Biochemist: The target is the HicA toxin of a Kocuria toxin-antitoxin system: MARLPKEIAKAAKIAEAAGWRVDIRQGKALFFPADKTQGPVTVHFTESDWRAHRNFIAHLRRAGLKI

The starting nanobody, numbered sequentially along its chain, is: EVQLVESGGGVVQPGGSLRLSCAASGFTSGFDPLYWYRQAAGIERELIAAINFLGSTNYVDSVKGRFTISRDNSENTMYLQMNSLRAEDTGLYYCARDTATTPPDGPDNPDIWGQGTLVTVSS

The predicted pose of the binder on its target:
């Protein structure tokens, strides 16, 4: 099983403190916004797609997360 | 406001080493990508190394194996270790940050830049 990066764990703590729910799966995490009208924001943290990681942060911010 | 300040530039002989630092001040997030660019006299800035918040790195071919980018999120600092320096590495080295507020559809587009630190490699 892929190890959860410290940075994803840090993002999850921030999200949970803001009322989000975070679901960790093999190689990915789903961040469910506190605003129930929005779908989850997903990060695939075992891939090396460097731009997708940047876009994940942008999506969290657009969904209202202060990070 | 966020400011980026480079340091560690200087004069070094070919084959030598330098370590550049980029310190961030102000309100900052460890989740934004960070970059090193360089600019030789008379040409446009070129991206040479990048690091994202997960520690994934990317380098242009001309510096692979010689330069190492790293970041210390606890100190809001990024580094560039430069080994086996060559005369063509001479230039002004900038750190830059892409504040990730909307998904981009195009190339990387840093929006915050430092003022640069000069590296001179001469015999």
């Amino acid at each position: 099983m892929a190890r959860l990066p410290k940075e994803i764990a840090k993002a999850a703590k921030i999200a949970e403190a803001a009322g989000w729910r975070v679901d960790i799966r093999q190689g990915k995490a789903l961040f469910f916004p506190a605003d129930k009208t929005q779908g989850p924001v997903t990060v695939h943290f075992t891939e090396s797609d460097w731009r997708a990681h940047r876009n994940f942060i942008a999506h969290l911010r657009r969904a209202g997360l202060k990070i | 406001e966020v400011q980026l300040v480079e340091s560690g530039g200087g004069v070094v002989q070919p084959g030598g080493s330098l370590r550049l630092s980029c310190a961030a001040s102000g309100f900052t997030s460890g989740f934004d990508p960070l970059y090193w660019y360089r600019q030789a006299a008379g040409i446009e800035r070129e991206l040479i190394a990048a690091i994202n918040f997960l520690g994934s790195t990317n380098y242009v071919d001309s510096v692979k194996g010689r330069f190492t980018i790293s970041r210390d999120n606890s100190e809001n600092t990024m580094y560039l270790q430069m080994n086996s320096l060559r005369a063509e590495d001479t230039g002004l080295y900038y750190c830059a940050r892409d504040t990730a507020t909307t998904p981009p559809d195009g190339p990387d587009n840093p929006d915050i830049w430092g003022q640069g630190t000069l590296v001179t490699v001469s015999s």

Structural biologist: All the structures and binding outcomes here are computer predictions, not measurements.

Biochemist: In the binder's CDR1, F31 packs against target K10, A11, I14, I57 and I67. Is F31I favourable or unfavourable for binding?

Structural biologist: Strongly unfavourable, by prediction. The variant has no reliable pose, so its contacts can't be described. The shorter, branched isoleucine probably cannot fill this largely hydrophobic patch as the phenyl ring does.

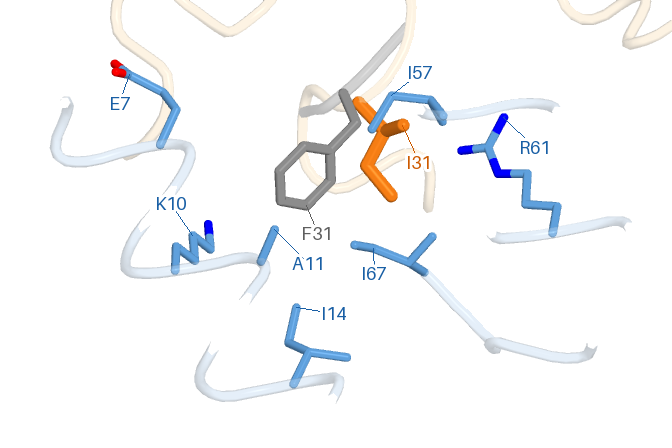
F31I laid onto the starting pose, with the old side chain gray, the new one orange, and target residues including K10, A11, I14, I57 and I67 blue. In every panel, a dashed line is a polar contact in that particular model; only those that persist from model to model count as bonds in the text.

Biochemist: Binder Y35, also in CDR1, rests against target W50. Is the Y35Q variant going to bind worse?

Structural biologist: No, it is predicted to bind about equally. Glutamine only grazes W50, but binder N58 now packs there, while binder N52 hydrogen-bonds to the W50 backbone and packs against target H53. Those gains may offset the lost ring. The starting design remains the current lead.

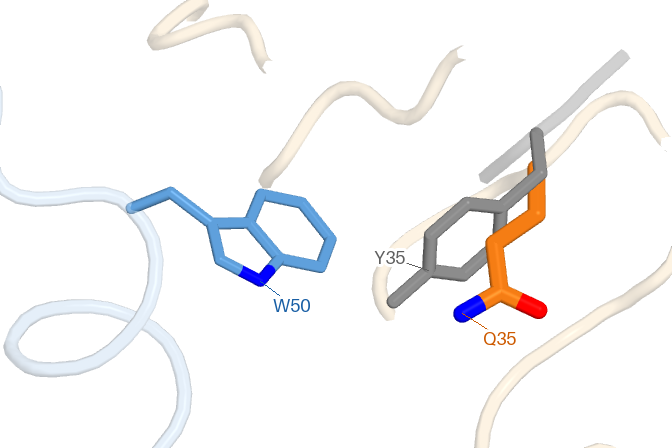
Y35Q beside target W50.

Biochemist: In CDR3, binder P104 lies against target R54. Is the P104S variant a weaker or stronger partner?

Structural biologist: Stronger, the prediction suggests. The packing on R54 gives way to a hydrogen bond from the serine's backbone to target N55. Removing proline's ring frees the backbone, which may let the loop settle against this helix. This variant becomes the current lead.

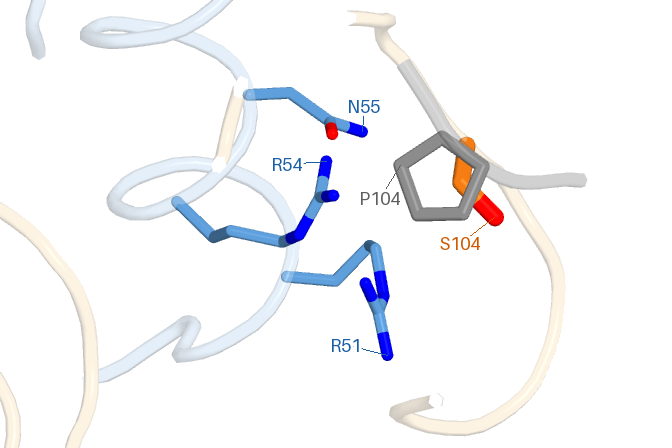
P104S with target R51, R54 and N55.

Biochemist: Binder N58, in CDR2, touches target W50 in the current lead. Might the N58K variant be expected to bind more poorly?

Structural biologist: No, it is expected to bind better. Lysine also packs against W50, and its longer hydrocarbon stretch and positive charge may suit the indole ring. The gain comes despite a lost salt bridge between binder D108 and target R51. N58K is carried forward with P104S.

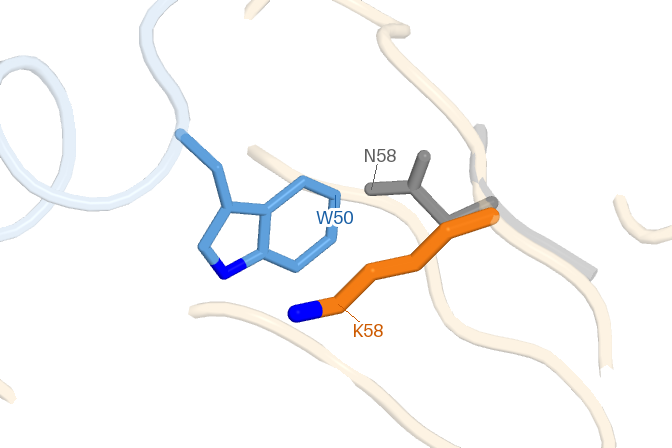
N58K beside target W50.

Biochemist: Binder D108, in CDR3, now just brushes target W50. Is D108F harmful or helpful to the complex?

Structural biologist: Helpful, as modelled. Phenylalanine packs against W50, binder P107 meets target W50 and R51, and the backbone of binder T99 hydrogen-bonds to target R61. Binder A100 and P103 lose contact with target I57 and N55, respectively. Trading a carboxylate that has lost its salt bridge for an aromatic contact plausibly outweighs that. D108F joins the current lead.

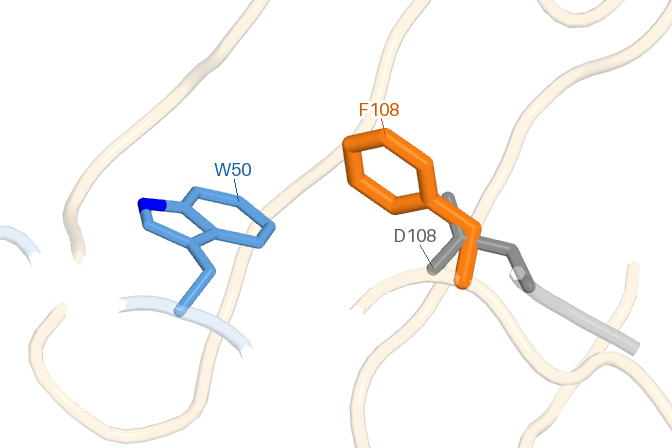
D108F beside target W50.

Biochemist: Binder S104 hydrogen-bonds through its backbone to target N55. Is S104T favourable or unfavourable?

Structural biologist: Neither; it looks neutral in the prediction. Threonine keeps that bond and adds packing against target R54, with no clear benefit. This fits the idea that the backbone matters more here than the side chain. Serine stays.

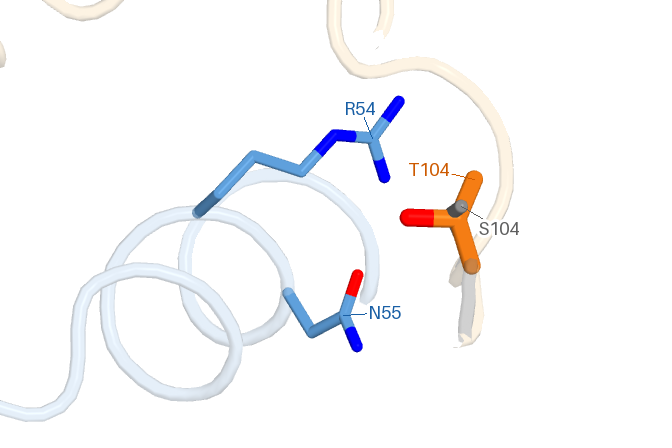
S104T with target R54 and N55.

Biochemist: Binder I51, in CDR2, hardly contacts target W50. Is the I51N variant going to bind worse?

Structural biologist: Yes, far worse, by prediction. Asparagine is just as marginal to W50. Binder P103 regains target N55, but the T99 bond to target R61 goes, as does packing between binder N109 and target R54. Isoleucine may support the nanobody's own fold in a way a polar residue cannot, and it is retained.

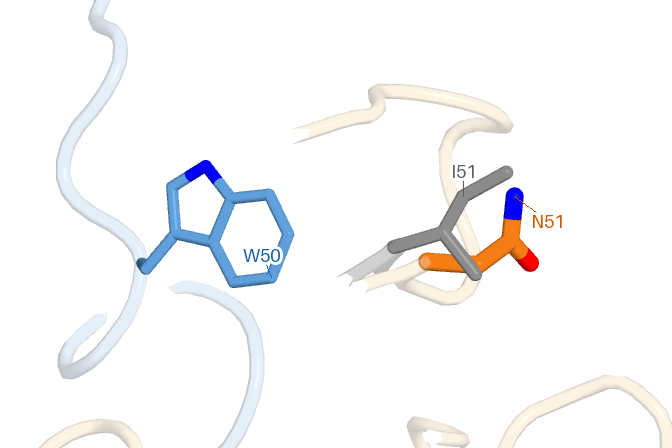
I51N near target W50.

Biochemist: Binder T57, in the same loop, also only skims target W50. Is the T57L variant a weaker or stronger partner?

Structural biologist: Apparently neither, as computed. Leucine likewise makes little contact with W50, so its extra hydrophobic surface seems to go unused. The current lead is unchanged.

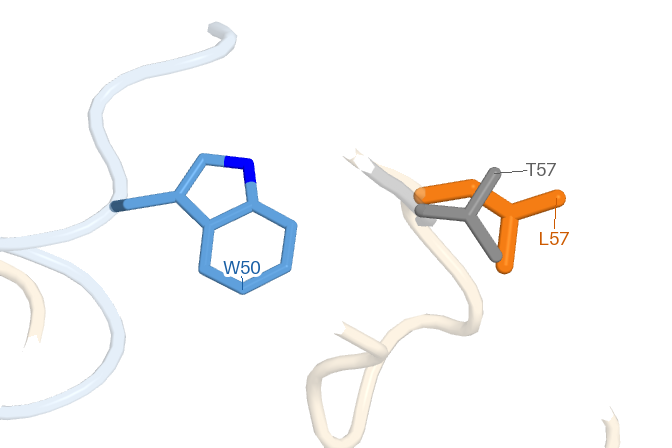
T57L near target W50.

Biochemist: Binder K58 lies against target W50. Might the K58Y variant be expected to bind more poorly?

Structural biologist: Yes, much poorer binding is expected. Tyrosine scarcely reaches W50, and binder N109 loses target R54, though binder P103 picks up target N55. A rigid ring perhaps cannot follow the path that flexible lysine takes to the indole. Lysine stays.

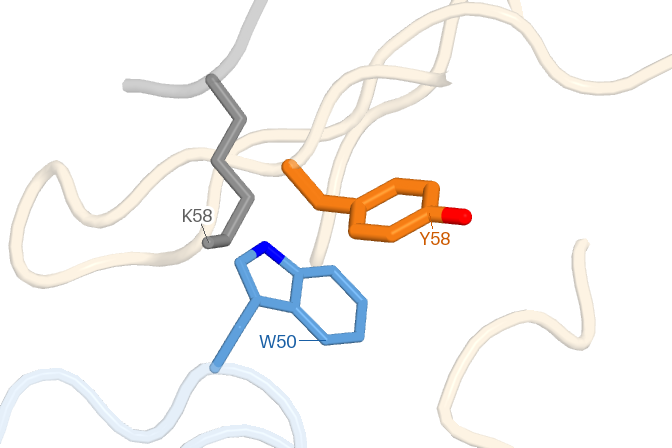
K58Y beside target W50.

Biochemist: In CDR1, binder D32 forms a salt bridge with target R61. Is D32E harmful or helpful?

Structural biologist: Very harmful, according to the prediction. Glutamate keeps the salt bridge, and the only loss is binder N109 against target R54, so the contacts don't explain so large a drop. The extra methylene may strain a closely spaced pairing. Aspartate is kept.

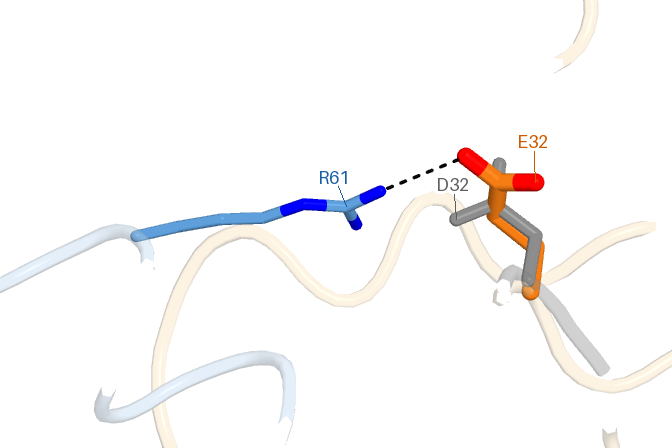
D32E with target R61.

Biochemist: Binder G106, in CDR3, sits at the fringe of target R51 and R54. Is G106D favourable or unfavourable?

Structural biologist: Neither; the computed effect looks neutral. Aspartate only grazes R54 and forms no salt bridge with either arginine, which may be why the complementary charge brings nothing. The swap is not carried forward.

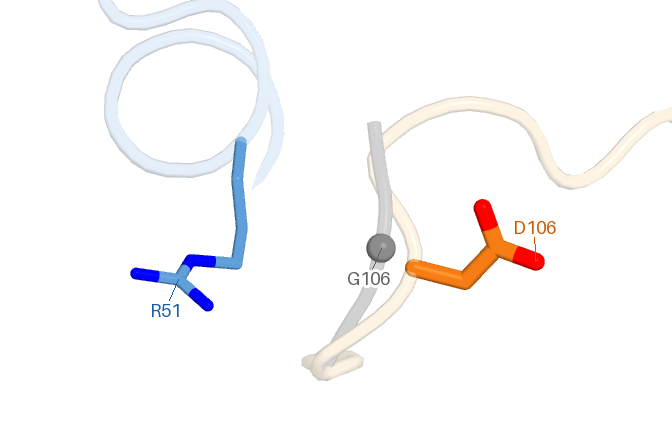
G106D near target R51.

Biochemist: In CDR2, binder A50 packs against target W50. Is the A50Y variant going to bind worse?

Structural biologist: Yes, it is predicted to bind far worse. Tyrosine still contacts the tryptophan, but binder S56 and K58 stop packing there, and binder T99 loses its bond to target R61. New contacts with target R51, H53 and N55 don't compensate. The ring probably crowds a space that alanine fits, so alanine stays.

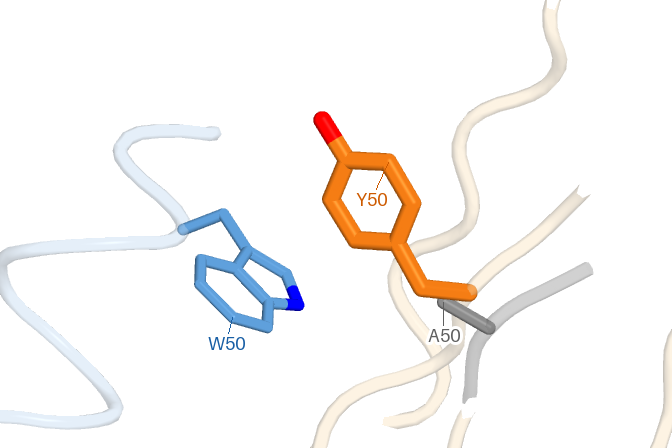
Binder A50Y beside target W50.

Biochemist: Back at binder F31, which contacts target K10, A11, I14, I57 and I67, is the F31M variant a weaker or stronger partner?

Structural biologist: Weaker, it appears from the prediction. Methionine keeps A11, I57 and I67 and adds target E7, but loses K10 and I14. Its flexible chain may adapt better than isoleucine, yet neither seems to replace the ring's broad face. Phenylalanine remains.

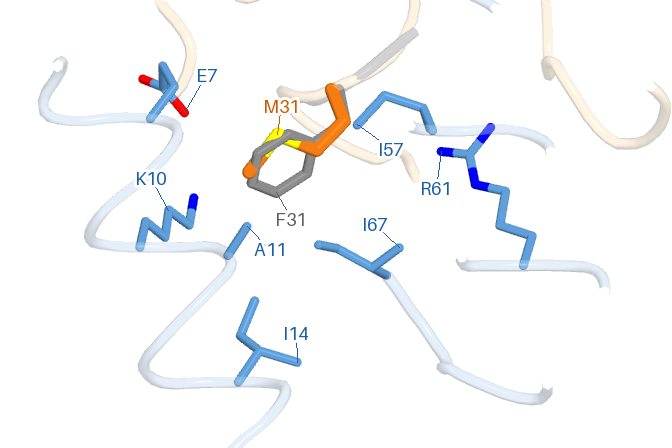
F31M among target E7, K10, A11, I14, I57, R61 and I67.

Biochemist: Binder A50 still sits against target W50. Might the A50W variant be expected to bind more poorly?

Structural biologist: Yes, far poorer binding is expected. The two tryptophans touch, but binder P107 loses target W50, binder D98 stops packing against target R54, and the T99 bond to target R61 disappears. Contacts return at target I57 and N55, yet as with tyrosine, the bulk appears to disturb the surroundings. The current lead stands.

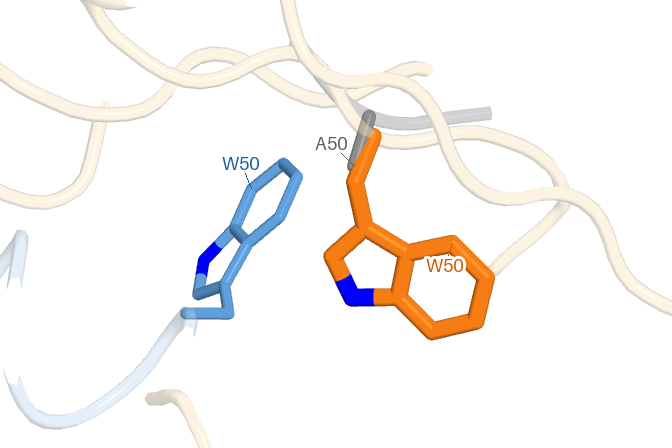
Binder A50W beside target W50.

Biochemist: Binder P33, in CDR1, makes only glancing contact with target R54 in the current lead. Is P33E harmful or helpful?

Structural biologist: Neither; it is modelled as roughly neutral. Glutamate packs against target W50 and R54, while binder D98 and N109 stop packing against R54. It seems to exchange one set of contacts for another, and proline is retained.

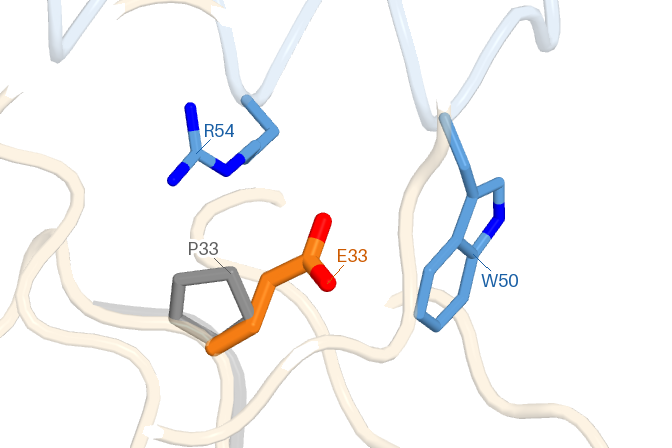
P33E with target W50 and R54.

Biochemist: Binder S56, in CDR2, both hydrogen-bonds to target W50 and packs against it. Is S56Y favourable or unfavourable?

Structural biologist: Unfavourable, by prediction. Tyrosine hydrogen-bonds to the backbone of target F45, T46 and E47 and packs against E47, S48, W50 and H53, with further gains elsewhere. However, the hydrogen bond to W50 goes, and binder T99 and N109 lose target R61 and R54, respectively. Those interactions may be worth more than the wider footprint. Serine stays.

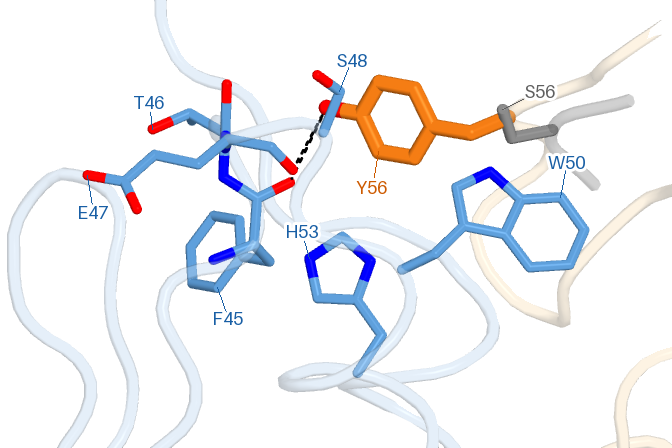
S56Y with target F45, T46, E47, S48, W50 and H53.

Biochemist: Binder G106 only brushes target R51 and R54. Is the G106M variant going to bind worse?

Structural biologist: Yes, worse, as computed. Methionine hardly engages either arginine, while binder P103 loses target R62 and binder N109 loses target R54. Since aspartate is tolerated, glycine itself seems dispensable; a long hydrophobic chain with nowhere to pack may unsettle the loop. The swap is dropped.

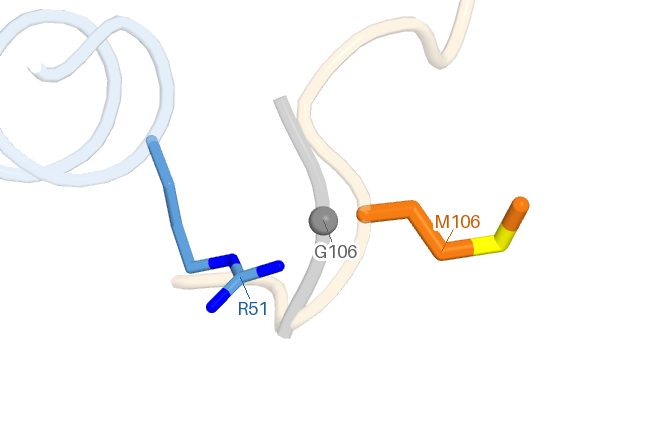
G106M near target R51.

Biochemist: In CDR2, binder F53 nestles among target E7, I8, H53, F56 and I57. Is the F53W variant a weaker or stronger partner?

Structural biologist: Apparently neither, in the prediction. Tryptophan keeps the packing against E7, I8, F56 and I57, and its contact with target H53 becomes a hydrogen bond to that residue's backbone. The site seems to accept either aromatic ring. The current lead keeps phenylalanine.

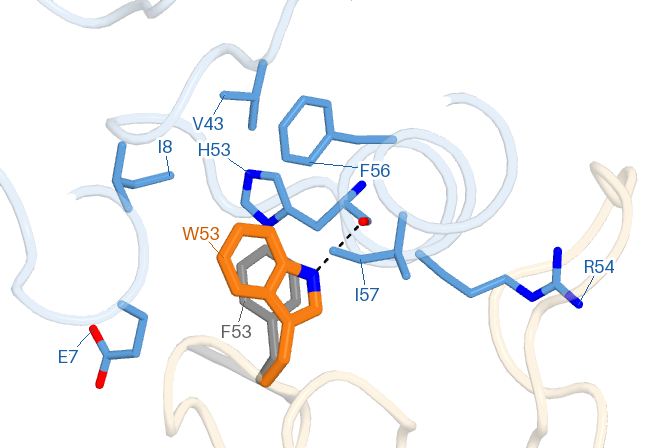
Binder F53W among target residues including E7, I8, H53, F56 and I57.

Biochemist: Which design ranks best overall?

Structural biologist: The one carrying N58K, P104S and D108F, which is predicted to bind far better than the start: EVQLVESGGGVVQPGGSLRLSCAASGFTSGFDPLYWYRQAAGIERELIAAINFLGSTKYVDSVKGRFTISRDNSENTMYLQMNSLRAEDTGLYYCARDTATTPSDGPFNPDIWGQGTLVTVSS

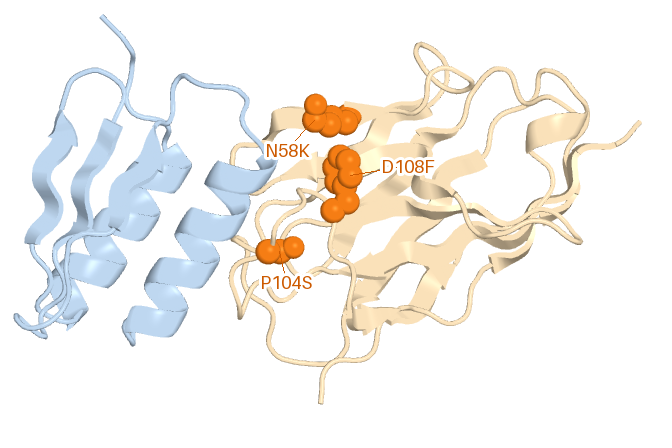
The whole final complex, with the target pale blue, the binder pale orange, and the side chains changed by N58K, P104S and D108F as orange spheres.

Biochemist: So what does this target want from a binder?

Structural biologist: The predictions favour aromatic rings against its hydrophobic helical surface: phenylalanine at binder position 31, and phenylalanine or tryptophan at 53. Around target W50, they favour a snug set of binder side chains, with small alanine at 50, hydrogen-bonding serine at 56, flexible lysine at 58 and phenylalanine at 108.

Target R61 and R54 pair with binder D32 and D98 and also hydrogen-bond to the CDR3 backbone, although no swap tests D98. At binder position 104, serine or threonine allows a backbone bond to target N55. Binder positions 33, 35 and 57 each tolerate the one alternative tried.

The predictions argue against aliphatic replacements for binder F31, large rings at 50, 56 or 58, asparagine in place of hydrophobic I51, and methionine at 106. They also disfavour lengthening D32 to glutamate, even though its charge and salt bridge survive.